Sequence changes in an antibody Fv against an RNA-binding protein

The target is an RNA-binding protein from Eubacteriales, with this sequence: MVIYEQGGLVKSLSGHDKNEIFVILREEGEYLYLADGKTRTSDKPKRKNKKHVQIIHVKKEELNQKLVQGLPVTDVEIKTFIRHFKREN
The starting antibody Fv, with VH and VL each numbered sequentially from its first residue: VH: QVQLVESGGGLVQPGGSLRLSCAASGFTEPPKRMSWVRQAPGKGLEWVSAITGSGSSTYYADSVKGRFTISRDNSKNTLYLQMNSLRAEDTAVYYCARLPIYGLSDDDDYVWGQGTLVTVSS VL: QSALTQPASVSGSPGQSITISCTGTSSDIGSNNDVSWYQQHPGKAPKLMIYGVNNRASGVSNRFSGSKSGNTASLTISGLQAGDEADYYCSSPTSTPGRLVFGTGTKVEIK

Structure prediction before any mutation:
């Protein structure tokens, strides 16, 4: 069973945003709410079915803690995490 | 073209130490995650260790944890594997590799070195 | 021991298709779509053939294709040729961050 944690990463497998990386803001049934801090901001996330994404088993602990507690995350935090992940990997 | 070249393999007694090097050239991107993978004679591939581009995180297989240390010097484009407390079962060809662990695409940089043989024998 | 399970060998005739299975668990193959396949000829380093389950690496023939269902990934080689005789390994990340696991390896034989 794949676990989709808040503050974790996915890669889009389909659609206009194919191959783009997003942070998971929340999970709702078969859907995820996703942000990249650019075109999909934290206040206007993309809703995407789990079958159209690929989990990346990487999580930013600071973002996870904020999201679980209902605290706001900024687009800069999201953008920085994605950029850092791509640079390191 | 992108190339990885390992060196430092050889014959060593059990309990001994050895440091492997992997020289990287031809990469057009900043340093990224690299791995060591080994293959015992006549056996399959076994993942050993990985390090992130900056060196900020390192990962180890349970079979080598506490004995092996992966590191890198990005000013020299070189990856290292310090192997301590060597055992007979560490005998293998050691490869350094850029592996597609997260499927981040941009397929040009996924390469293996030629390997360097480490023999641990009395 | 967390190696992914592959058959020890698979054989086929020239021009035919074969499929190599790679079976893991819900903590590796079943948890991601990052399966890769490597070809290794005797005395040579492995070569990446497929990544991300079904993406061919640069320069790899379209005779090679990958797929996954549940906890099992598959590599299919169509139009078998003598040059396809080699060992093949799958690999997958696991649910433990940063770790990778390889399959046990499959020898492909052309008869």
């Amino acid at each position: 069973m794949v676990i989709y944690e808040q503050g974790g990463l996915v890669k889009s497998l389909s659609g206009h945003d194919k191959n783009e990386i997003f942070v998971i803001l929340r999970e709702e049934g078969e859907y995820l709410y996703l942000a990249d801090g650019k075109t999909r901001t934290s206040d206007k996330p993309k809703r995407k079915n789990k079958k159209h994404v690929q989990i990346i088993h990487v999580k930013k602990e600071e973002l996870n803690q904020k999201l679980v507690q209902g605290l706001p995350v900024t687009d800069v935090e999201i953008k920085t995490f994605i950029r850092h992940f791509k640079r390191e990997n | 073209q992108v190339q990885l070249v390992e060196s430092g393999g050889g014959l060593v007694q059990p309990g001994g130490s050895l440091r492997l090097s992997c020289a990287a050239s031809g990469f057009t991107e900043p340093p990224k995650r690299m791995s060591w993978v080994r293959q015992a004679p006549g056996k399959g591939l076994e993942w050993v260790s990985a390090i992130t581009g900056s060196g900020s995180s390192t990962y180890y297989a349970d079979s080598v944890k506490g004995r092996f240390t992966i590191s890198r010097d990005n000013s020299k484009n070189t990856l290292y594997l310090q192997m301590n407390s060597l055992r007979a079962e560490d005998t293998a060809v050691y490869y350094c590799a850029r592996l597609p662990i997260y499927g981040l695409s941009d397929d040009d940089d996924y390469v293996w070195g030629q390997g360097t043989l480490v023999t641990v024998s009395s | 021991q967390s190696a992914l399970t592959q058959p020890a060998s698979v054989s086929g005739s020239p021009g035919q298709s074969i499929t190599i299975s790679c079976t893991g668990t819900s903590s590796d193959i079943g948890s991601n779509n990052d399966v890769s396949w490597y070809q290794q000829h005797p005395g040579k380093a492995p070569k990446l053939m497929i990544y991300g389950v079904n993406n061919r690496a640069s320069g790899v023939s379209n005779r090679f294709s990958g797929s996954k269902s549940g906890n099992t990934a598959s590599l299919t080689i169509s139009g078998l040729q003598a040059g396809d005789e080699a060992d093949y390994y799958c690999s997958s990340p696991t649910s433990t961050p940063g770790r990778l696991v390889f399959g046990t390896g499959t020898k492909v034989e052309i008869k």
Every structure and every outcome described here comes from computation; nobody has yet tested any of it at the bench.

1. We begin in CDR-L1 with the replacement D34R in VL. In the parent sequence, VL Asp34 hydrogen-bonds to Gln54 of the target. The variant underperforms the parent in silico, so the parent sequence stays as it was. The modelled Arg34 still hydrogen-bonds to target Gln54 and also lies against it, so the local contacts don't account for the loss. One possible reason is charge: the replacement turns a negative side chain into a positive one at an interface that includes target Lys11.

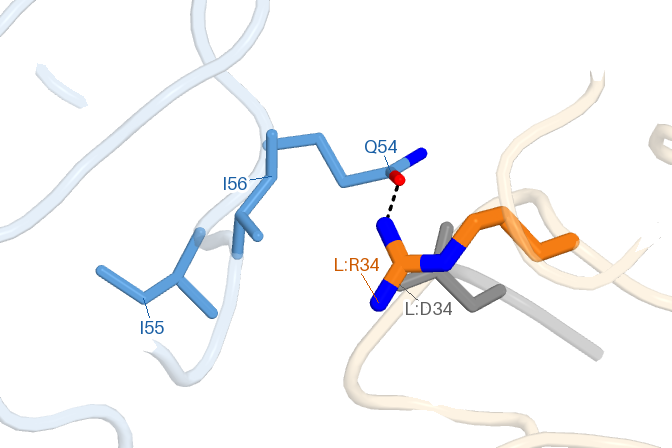
VL D34R, with the old side chain in gray, the new one in orange and target residues Gln54, Ile55 and Ile56 in blue. These views use one predicted model apiece and draw its polar contacts as dashes; the text counts only contacts that most of the models share.

2. The next variant carries two replacements in CDR-L3, T94I/S95N in VL. Both Thr94 and Ser95 make only slight contact with target His57. Together the replacements give a predicted gain, and this variant becomes the parent sequence. Asn95 now hydrogen-bonds to His57, while Ile94 has no lasting contact with the target. Elsewhere, VL Asp34 forms a salt bridge with target Lys11, and VL Ser31 gives up a hydrogen bond to His57. The polar side chain of Asn95 probably suits His57, but the two replacements arrive together and their shares can't be separated.

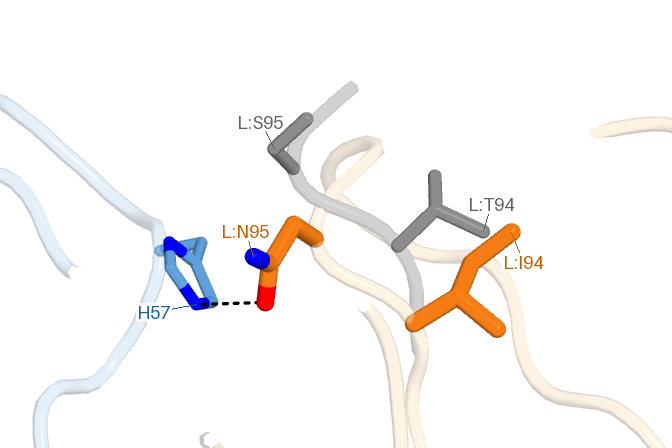
VL S95N and T94I beside target residue His57.

3. Now to CDR-H1, and K32W in VH. The side chain of VH Lys32 hydrogen-bonds to the backbone of target Lys86 and rests against target Asn89. The modelled interaction gets much weaker with this replacement, and the parent sequence is kept. Trp32 sits against target Arg87 instead, and the whole binder shifts on the target. The backbone pairing of VH Arg33 moves from target Glu88 to Arg87, VH Arg98 loses its hydrogen bond to the backbone of Asn89, and the backbone of VH Tyr102 loses its hydrogen bond to Lys11. A likely reason is that the bulky ring of Trp can't stand in for a slim, charged Lys here.

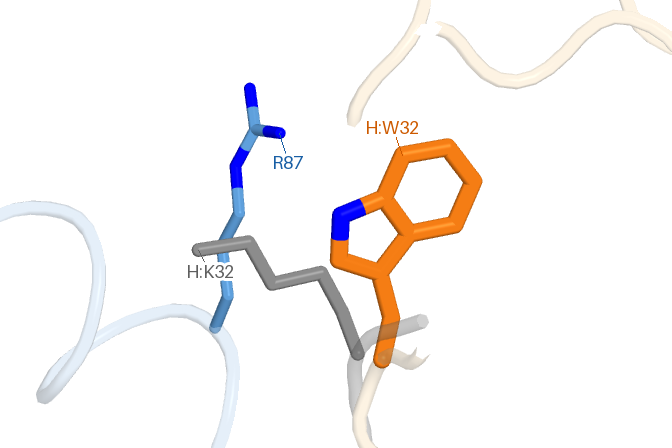
VH K32W near target residue Arg87, with the old binder laid onto the new pose.

4. Back in CDR-L3, the replacement is N95V in VL. Asn95 is the residue that hydrogen-bonds to target His57. This variant scores below the parent sequence, which remains in place. Val95 still touches His57, but only by packing against it. Val is nonpolar and its side chain can't hydrogen-bond, which may be what costs the variant its predicted binding.

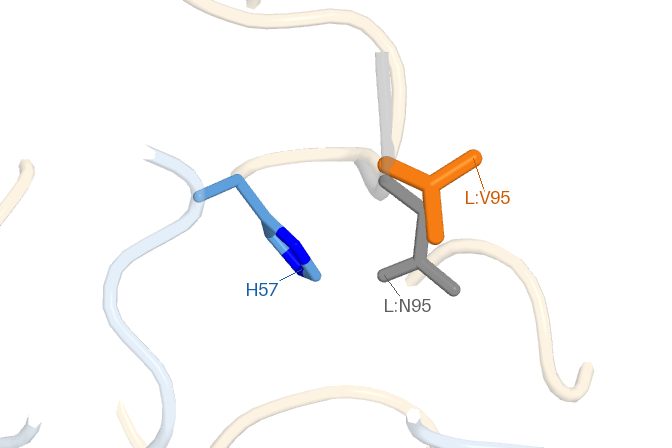
VL N95V beside target residue His57.

5. Here one replacement falls in each chain: L104T in VH and D34N in VL. VH Leu104, in CDR-H3, packs against target Ile21, Phe85, Lys86 and Asn89, and VL Asp34 holds its salt bridge with target Lys11. The pair is predicted to impair binding severely, and the parent sequence stands. Thr104 keeps contact with Ile21 and Phe85 only, and Asn34 has just a slight contact with Gln54. The hydrogen bond to Lys11 passes from the backbone of VH Tyr102 to that of VH Gly103, and VL Asn33 no longer packs on target Leu13. The likely costs are a smaller greasy surface at 104 and a missing charge at 34, though this variant can't say which matters more.

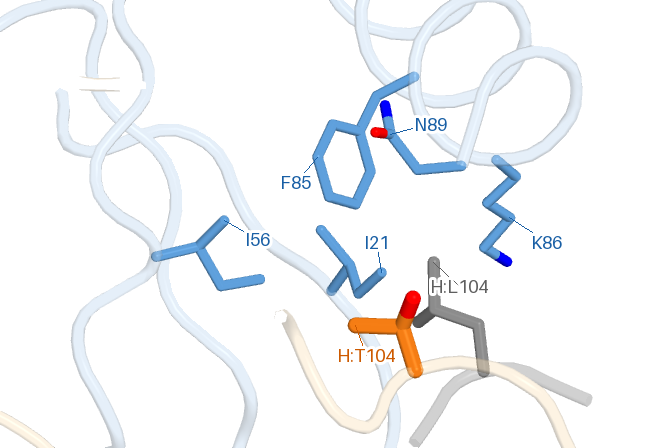
VH L104T among target residues Ile21, Ile56, Phe85, Lys86 and Asn89.

6. The replacement R33K in VH keeps the positive charge but changes the group that carries it. VH Arg33, in CDR-H1, pairs backbone to backbone with target Glu88, while its side chain hydrogen-bonds to and packs against target Asn89. In silico, the Lys variant falls short of the parent sequence, which is not replaced. Lys33 keeps the backbone pairing but loses both contacts with Asn89. VH Tyr102 and Leu104 also lose their packing on Asn89, and VL Asp34 loses its salt bridge with Lys11. Arg offers more hydrogen-bonding groups than Lys, so charge alone is probably not enough at this position.

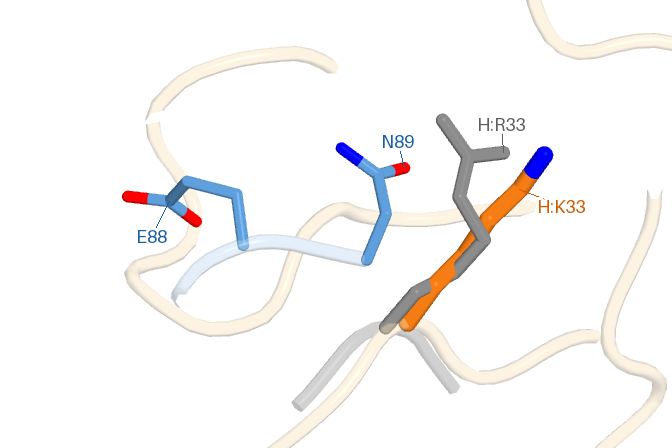
VH R33K with target residues Glu88 and Asn89.

7. The replacement S57N in VH lies in CDR-H2, where Ser57 has no lasting contact with the target. The predicted outcome is essentially unchanged, and the parent sequence is retained. Asn57 makes no lasting contact either. The likeliest reading is that this side chain is simply too far from the target to matter much.

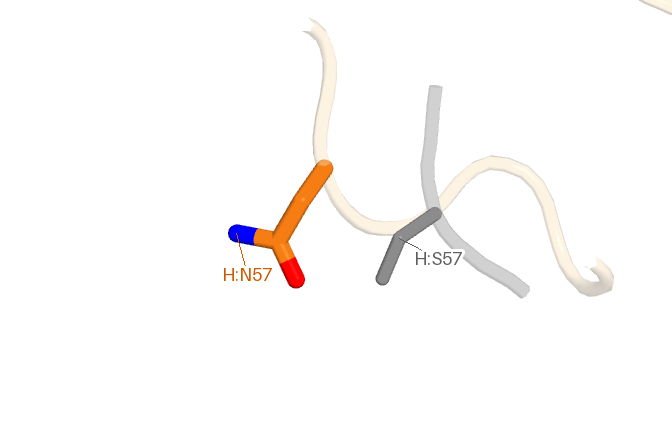
VH S57N, where no target residue is close enough to be drawn.

8. We return to CDR-L1 for D34Y in VL. The residue being replaced, Asp34, forms the salt bridge with target Lys11. The variant shows a predicted loss, so the parent sequence carries on. Yet Tyr34 gains plenty: it packs on target Gln54, Ile55 and Ile56, and its side chain hydrogen-bonds to the backbone of Ile55. VL Ser26 pairs backbone to backbone with target Met1, and VL Ser31 hydrogen-bonds to His57. On the other side of the ledger, the backbone of VH Tyr102 loses its hydrogen bond to Lys11, and VL Asn33 its packing on Leu13. It seems that extra aromatic contact doesn't make up for losing the negative charge that pairs with Lys11.

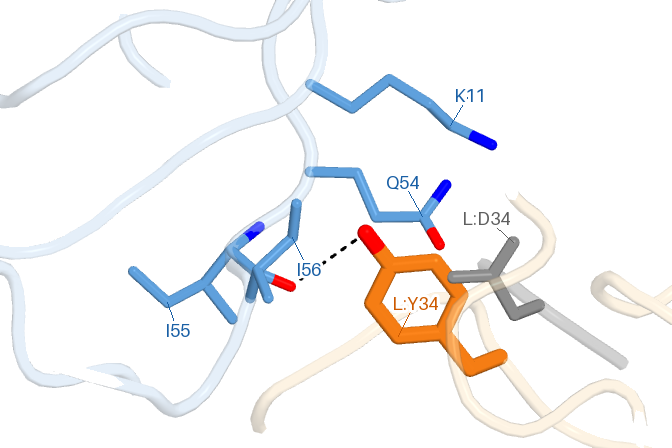
VL D34Y with target residues Lys11, Gln54, Ile55 and Ile56.

9. This variant joins R33P in VH to P97V in VL. VH Arg33 makes the backbone pairing with target Glu88 and the side-chain contacts with Asn89; VL Pro97, in CDR-L3, only grazes target His57. The modelled interaction collapses relative to the parent sequence, which is kept. The model no longer places this binder reliably on the target, so there are no new contacts to interpret. Pro lacks both the charge and the hydrogen-bonding side chain of Arg, which may contribute, but the two replacements are not separated here.

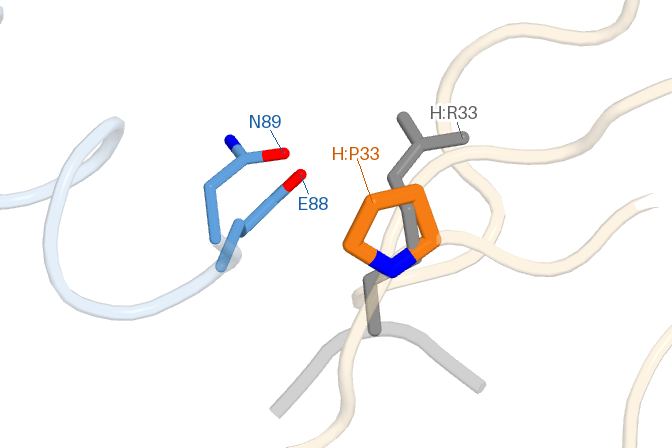
VH R33P with target residues Glu88 and Asn89.

10. Next come S54R in VH and N95D in VL. VH Ser54, in CDR-H2, hydrogen-bonds to target Glu88 through both its backbone and its side chain, and VL Asn95 hydrogen-bonds to target His57. Together they are predicted to weaken binding, and the parent sequence holds its place. Arg54 keeps the backbone hydrogen bond and packs on Glu88, but the side-chain hydrogen bond is gone. Asp95 now reaches His57 through its backbone, and VH Ser56 gains a hydrogen bond to Glu88. Arg and Glu carry opposite charges, yet no salt bridge appears between them. The contacts don't show which replacement is responsible.

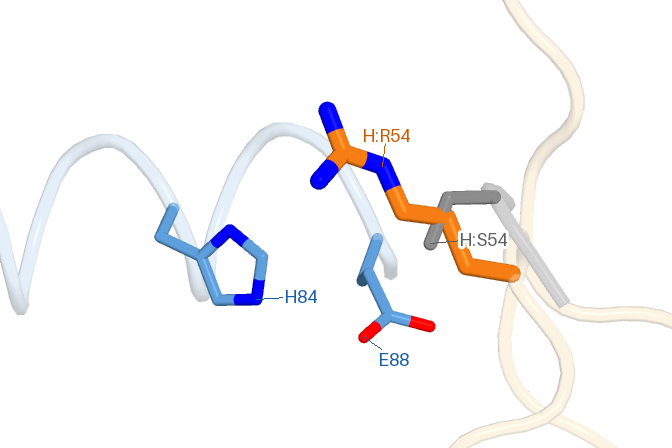
VH S54R with target residues His84 and Glu88.

11. The replacement N95Q in VL exchanges one amide side chain for a slightly longer one. Asn95, as before, hydrogen-bonds to target His57. This variant is predicted to perform on a par with the parent sequence, which is not displaced. Gln95 packs against His57 without the hydrogen bond. Both residues are polar and uncharged, and that similarity may be why so little changes.

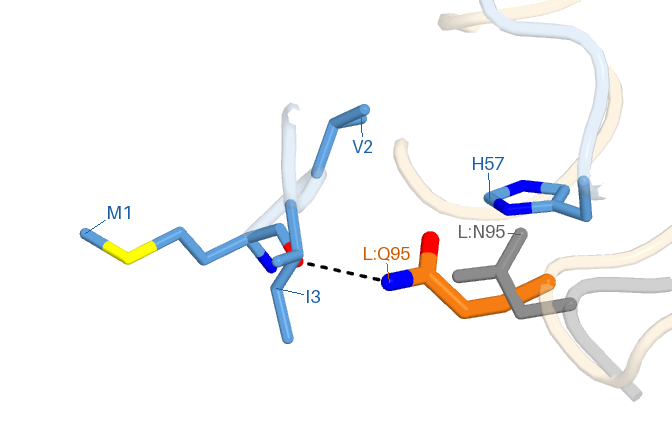
VL N95Q with target residues Met1, Val2, Ile3 and His57.

12. With D34G in VL, the side chain that forms the salt bridge with target Lys11 is removed altogether. The variant scores below the parent sequence, and nothing is carried forward. Gly34 has only a faint contact with Gln54. VL Ser31 picks up packing on target Val2 and a hydrogen bond to His57, while the backbone of VH Tyr102 loses its hydrogen bond to Lys11. The simplest inference is that Gly has no charge to offer Lys11.

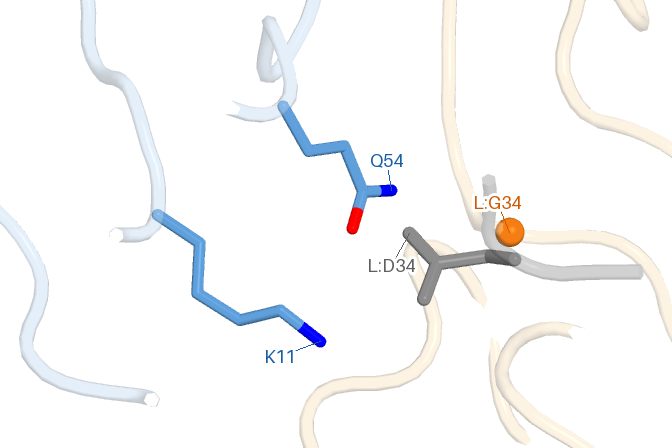
VL D34G with target residues Lys11 and Gln54.

13. The neighbouring position gives N32P in VL. Asn32 makes only marginal contact with target Gln54. The predictions find no real difference from the parent sequence, which stays. Pro32 has no lasting contact with the target. Since Asn32 contributes little to begin with, there is probably little to lose.

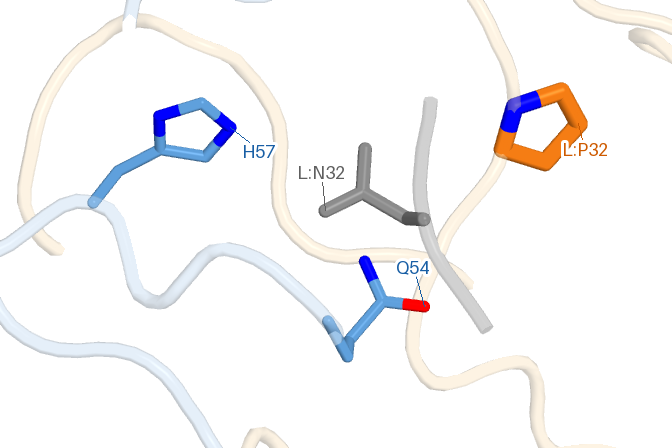
VL N32P with target residues Gln54 and His57.

14. One step further back in CDR-L1 is S31Y in VL. Ser31, a small polar residue, makes only slight contact with target Gln54. The variant outperforms the parent sequence in silico and takes over as the new parent. Tyr31 packs against target Gln54 and Ile55. Its larger aromatic side chain probably covers surface that Ser is too small to reach.

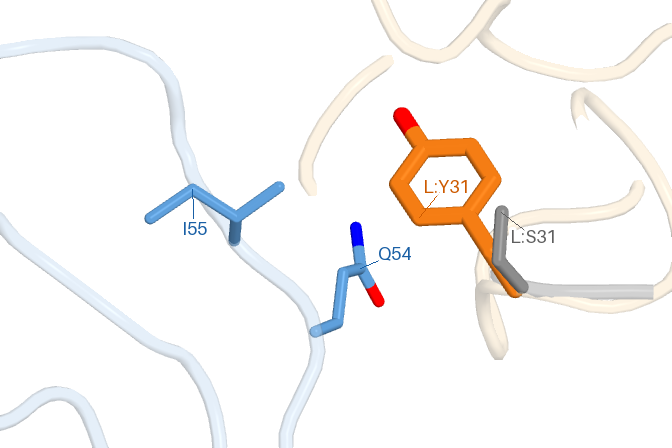
VL S31Y with target residues Gln54 and Ile55, the old binder laid onto the new pose.

15. This variant combines S54R in VH with D34G in VL. In the current parent, VH Ser54 makes its two hydrogen bonds to target Glu88, and VL Asp34 makes both a salt bridge with Lys11 and a hydrogen bond to Gln54. The predicted loss is large, and the parent sequence remains. Arg54 keeps its backbone hydrogen bond and packs on Glu88, but comes close to target Arg87, which has the same charge. Gly34 scarcely meets Gln54. VL Tyr31 moves its packing from Gln54 to Val2, VH Leu104 loses contact with Lys86, and VL Asn33 loses its hydrogen bond to the backbone of Leu13. Charge offers a plausible reason at both sites: repulsion at 54 and a lost attraction at 34, in unknown proportions.

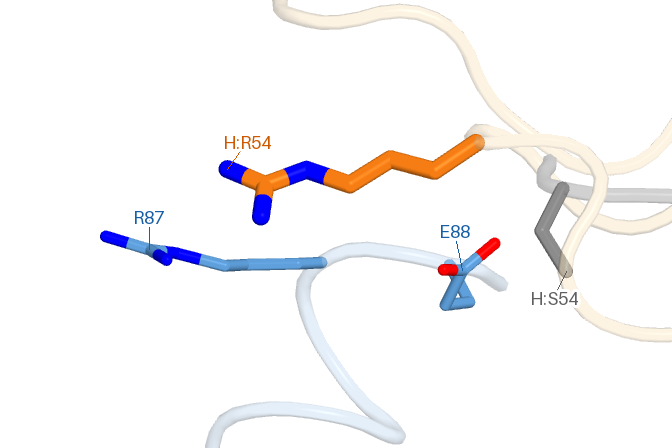
VH S54R with target residues Arg87 and Glu88.

16. Now N95D in VL is tried by itself. Asn95 hydrogen-bonds to target His57. The variant is predicted to bind less well than the parent sequence, which is kept. Asp95 still hydrogen-bonds to His57, so the contacts don't explain the result. What does change is the charge, and a negative side chain may be less welcome here than a neutral one.

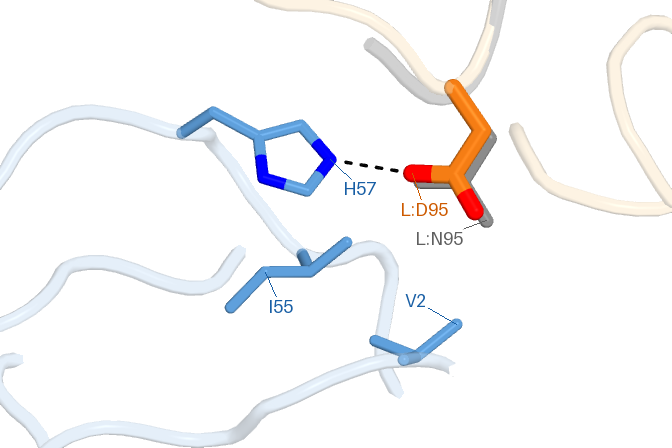
VL N95D with target residues Val2, Ile55 and His57.

17. The last variant pairs R98L in VH with T96Y in VL. The side chain of VH Arg98, in CDR-H3, hydrogen-bonds to the backbone of target Asn89, and VL Thr96, in CDR-L3, touches target His57 only lightly. The variant falls far below the parent sequence in silico, so the parent stays. Leu98 has no lasting contact with the target, though Tyr96 does pack on His57. The backbone of VH Gly103 gains a hydrogen bond to Lys11, while VH Lys32 loses its hydrogen bond to the backbone of Lys86, VH Leu104 its packing on Lys86, and VL Tyr31 its packing on Gln54. Leu can't replace the hydrogen bond of Arg98, a likely part of the cost, but the share due to T96Y is unknown.

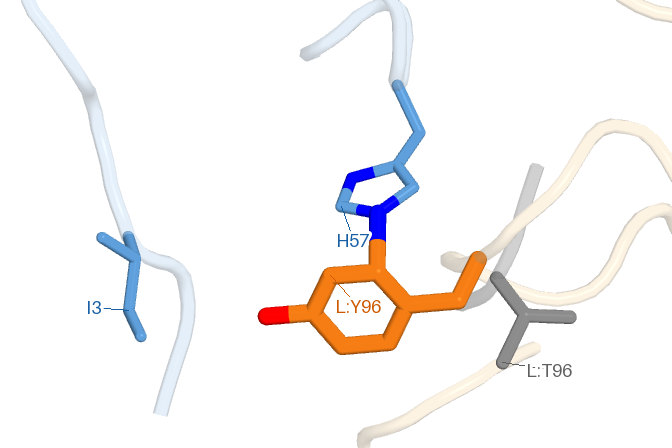
VL T96Y with target residues Ile3 and His57, the old binder laid onto the new pose.

The best design is therefore the parent sequence set by S31Y. It carries T94I, S95N and S31Y in VL, leaves VH unchanged, and is predicted to be far better than the starting Fv: VH: QVQLVESGGGLVQPGGSLRLSCAASGFTEPPKRMSWVRQAPGKGLEWVSAITGSGSSTYYADSVKGRFTISRDNSKNTLYLQMNSLRAEDTAVYYCARLPIYGLSDDDDYVWGQGTLVTVSS VL: QSALTQPASVSGSPGQSITISCTGTSSDIGYNNDVSWYQQHPGKAPKLMIYGVNNRASGVSNRFSGSKSGNTASLTISGLQAGDEADYYCSSPINTPGRLVFGTGTKVEIK

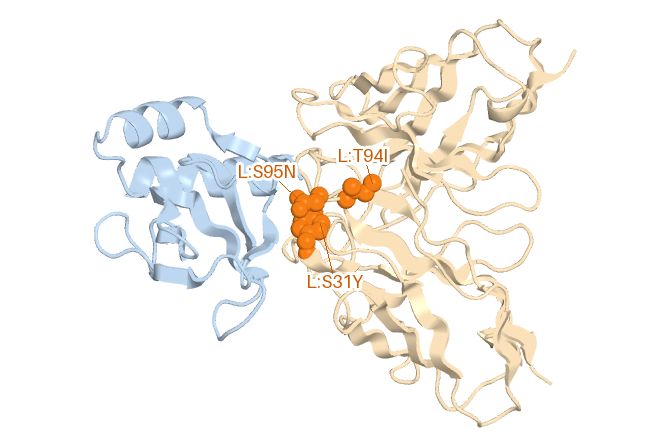
The whole final complex, with the target in pale blue, the binder in pale orange and the side chains that differ from the start as orange spheres.

So what does this target want from a binder, as far as the predictions go? At its C-terminal end, from Phe85 to Asn89, they favor VH side chains that hydrogen-bond. Arg33 should stay Arg, since even Lys falls short, and Lys32 should not become a bulky aromatic. Arg98 also looks worth keeping, although it was only changed alongside another residue. Leu104 offers a greasy surface to Ile21 and Phe85, and a smaller polar residue looks risky there, with the same caveat. Ser54 is best left small: Arg was only tried in company, but both of those variants lost ground.

On the VL side, position 34 wants a negative charge for target Lys11. Arg, Tyr and Gly each do worse there alone, and Asn does worse in combination. Position 31 favors a broad aromatic side chain over Gln54 and Ile55. Position 95, facing His57, favors a neutral polar residue: Asn and Gln come out about equal, while Val and Asp fall behind. VH Ser57 and VL Asn32 tolerate the one replacement tried at each, so they offer freedom more than gain. The broader lesson is that a new contact is no guarantee of a better prediction, especially when it costs a well-matched charge or hydrogen bond.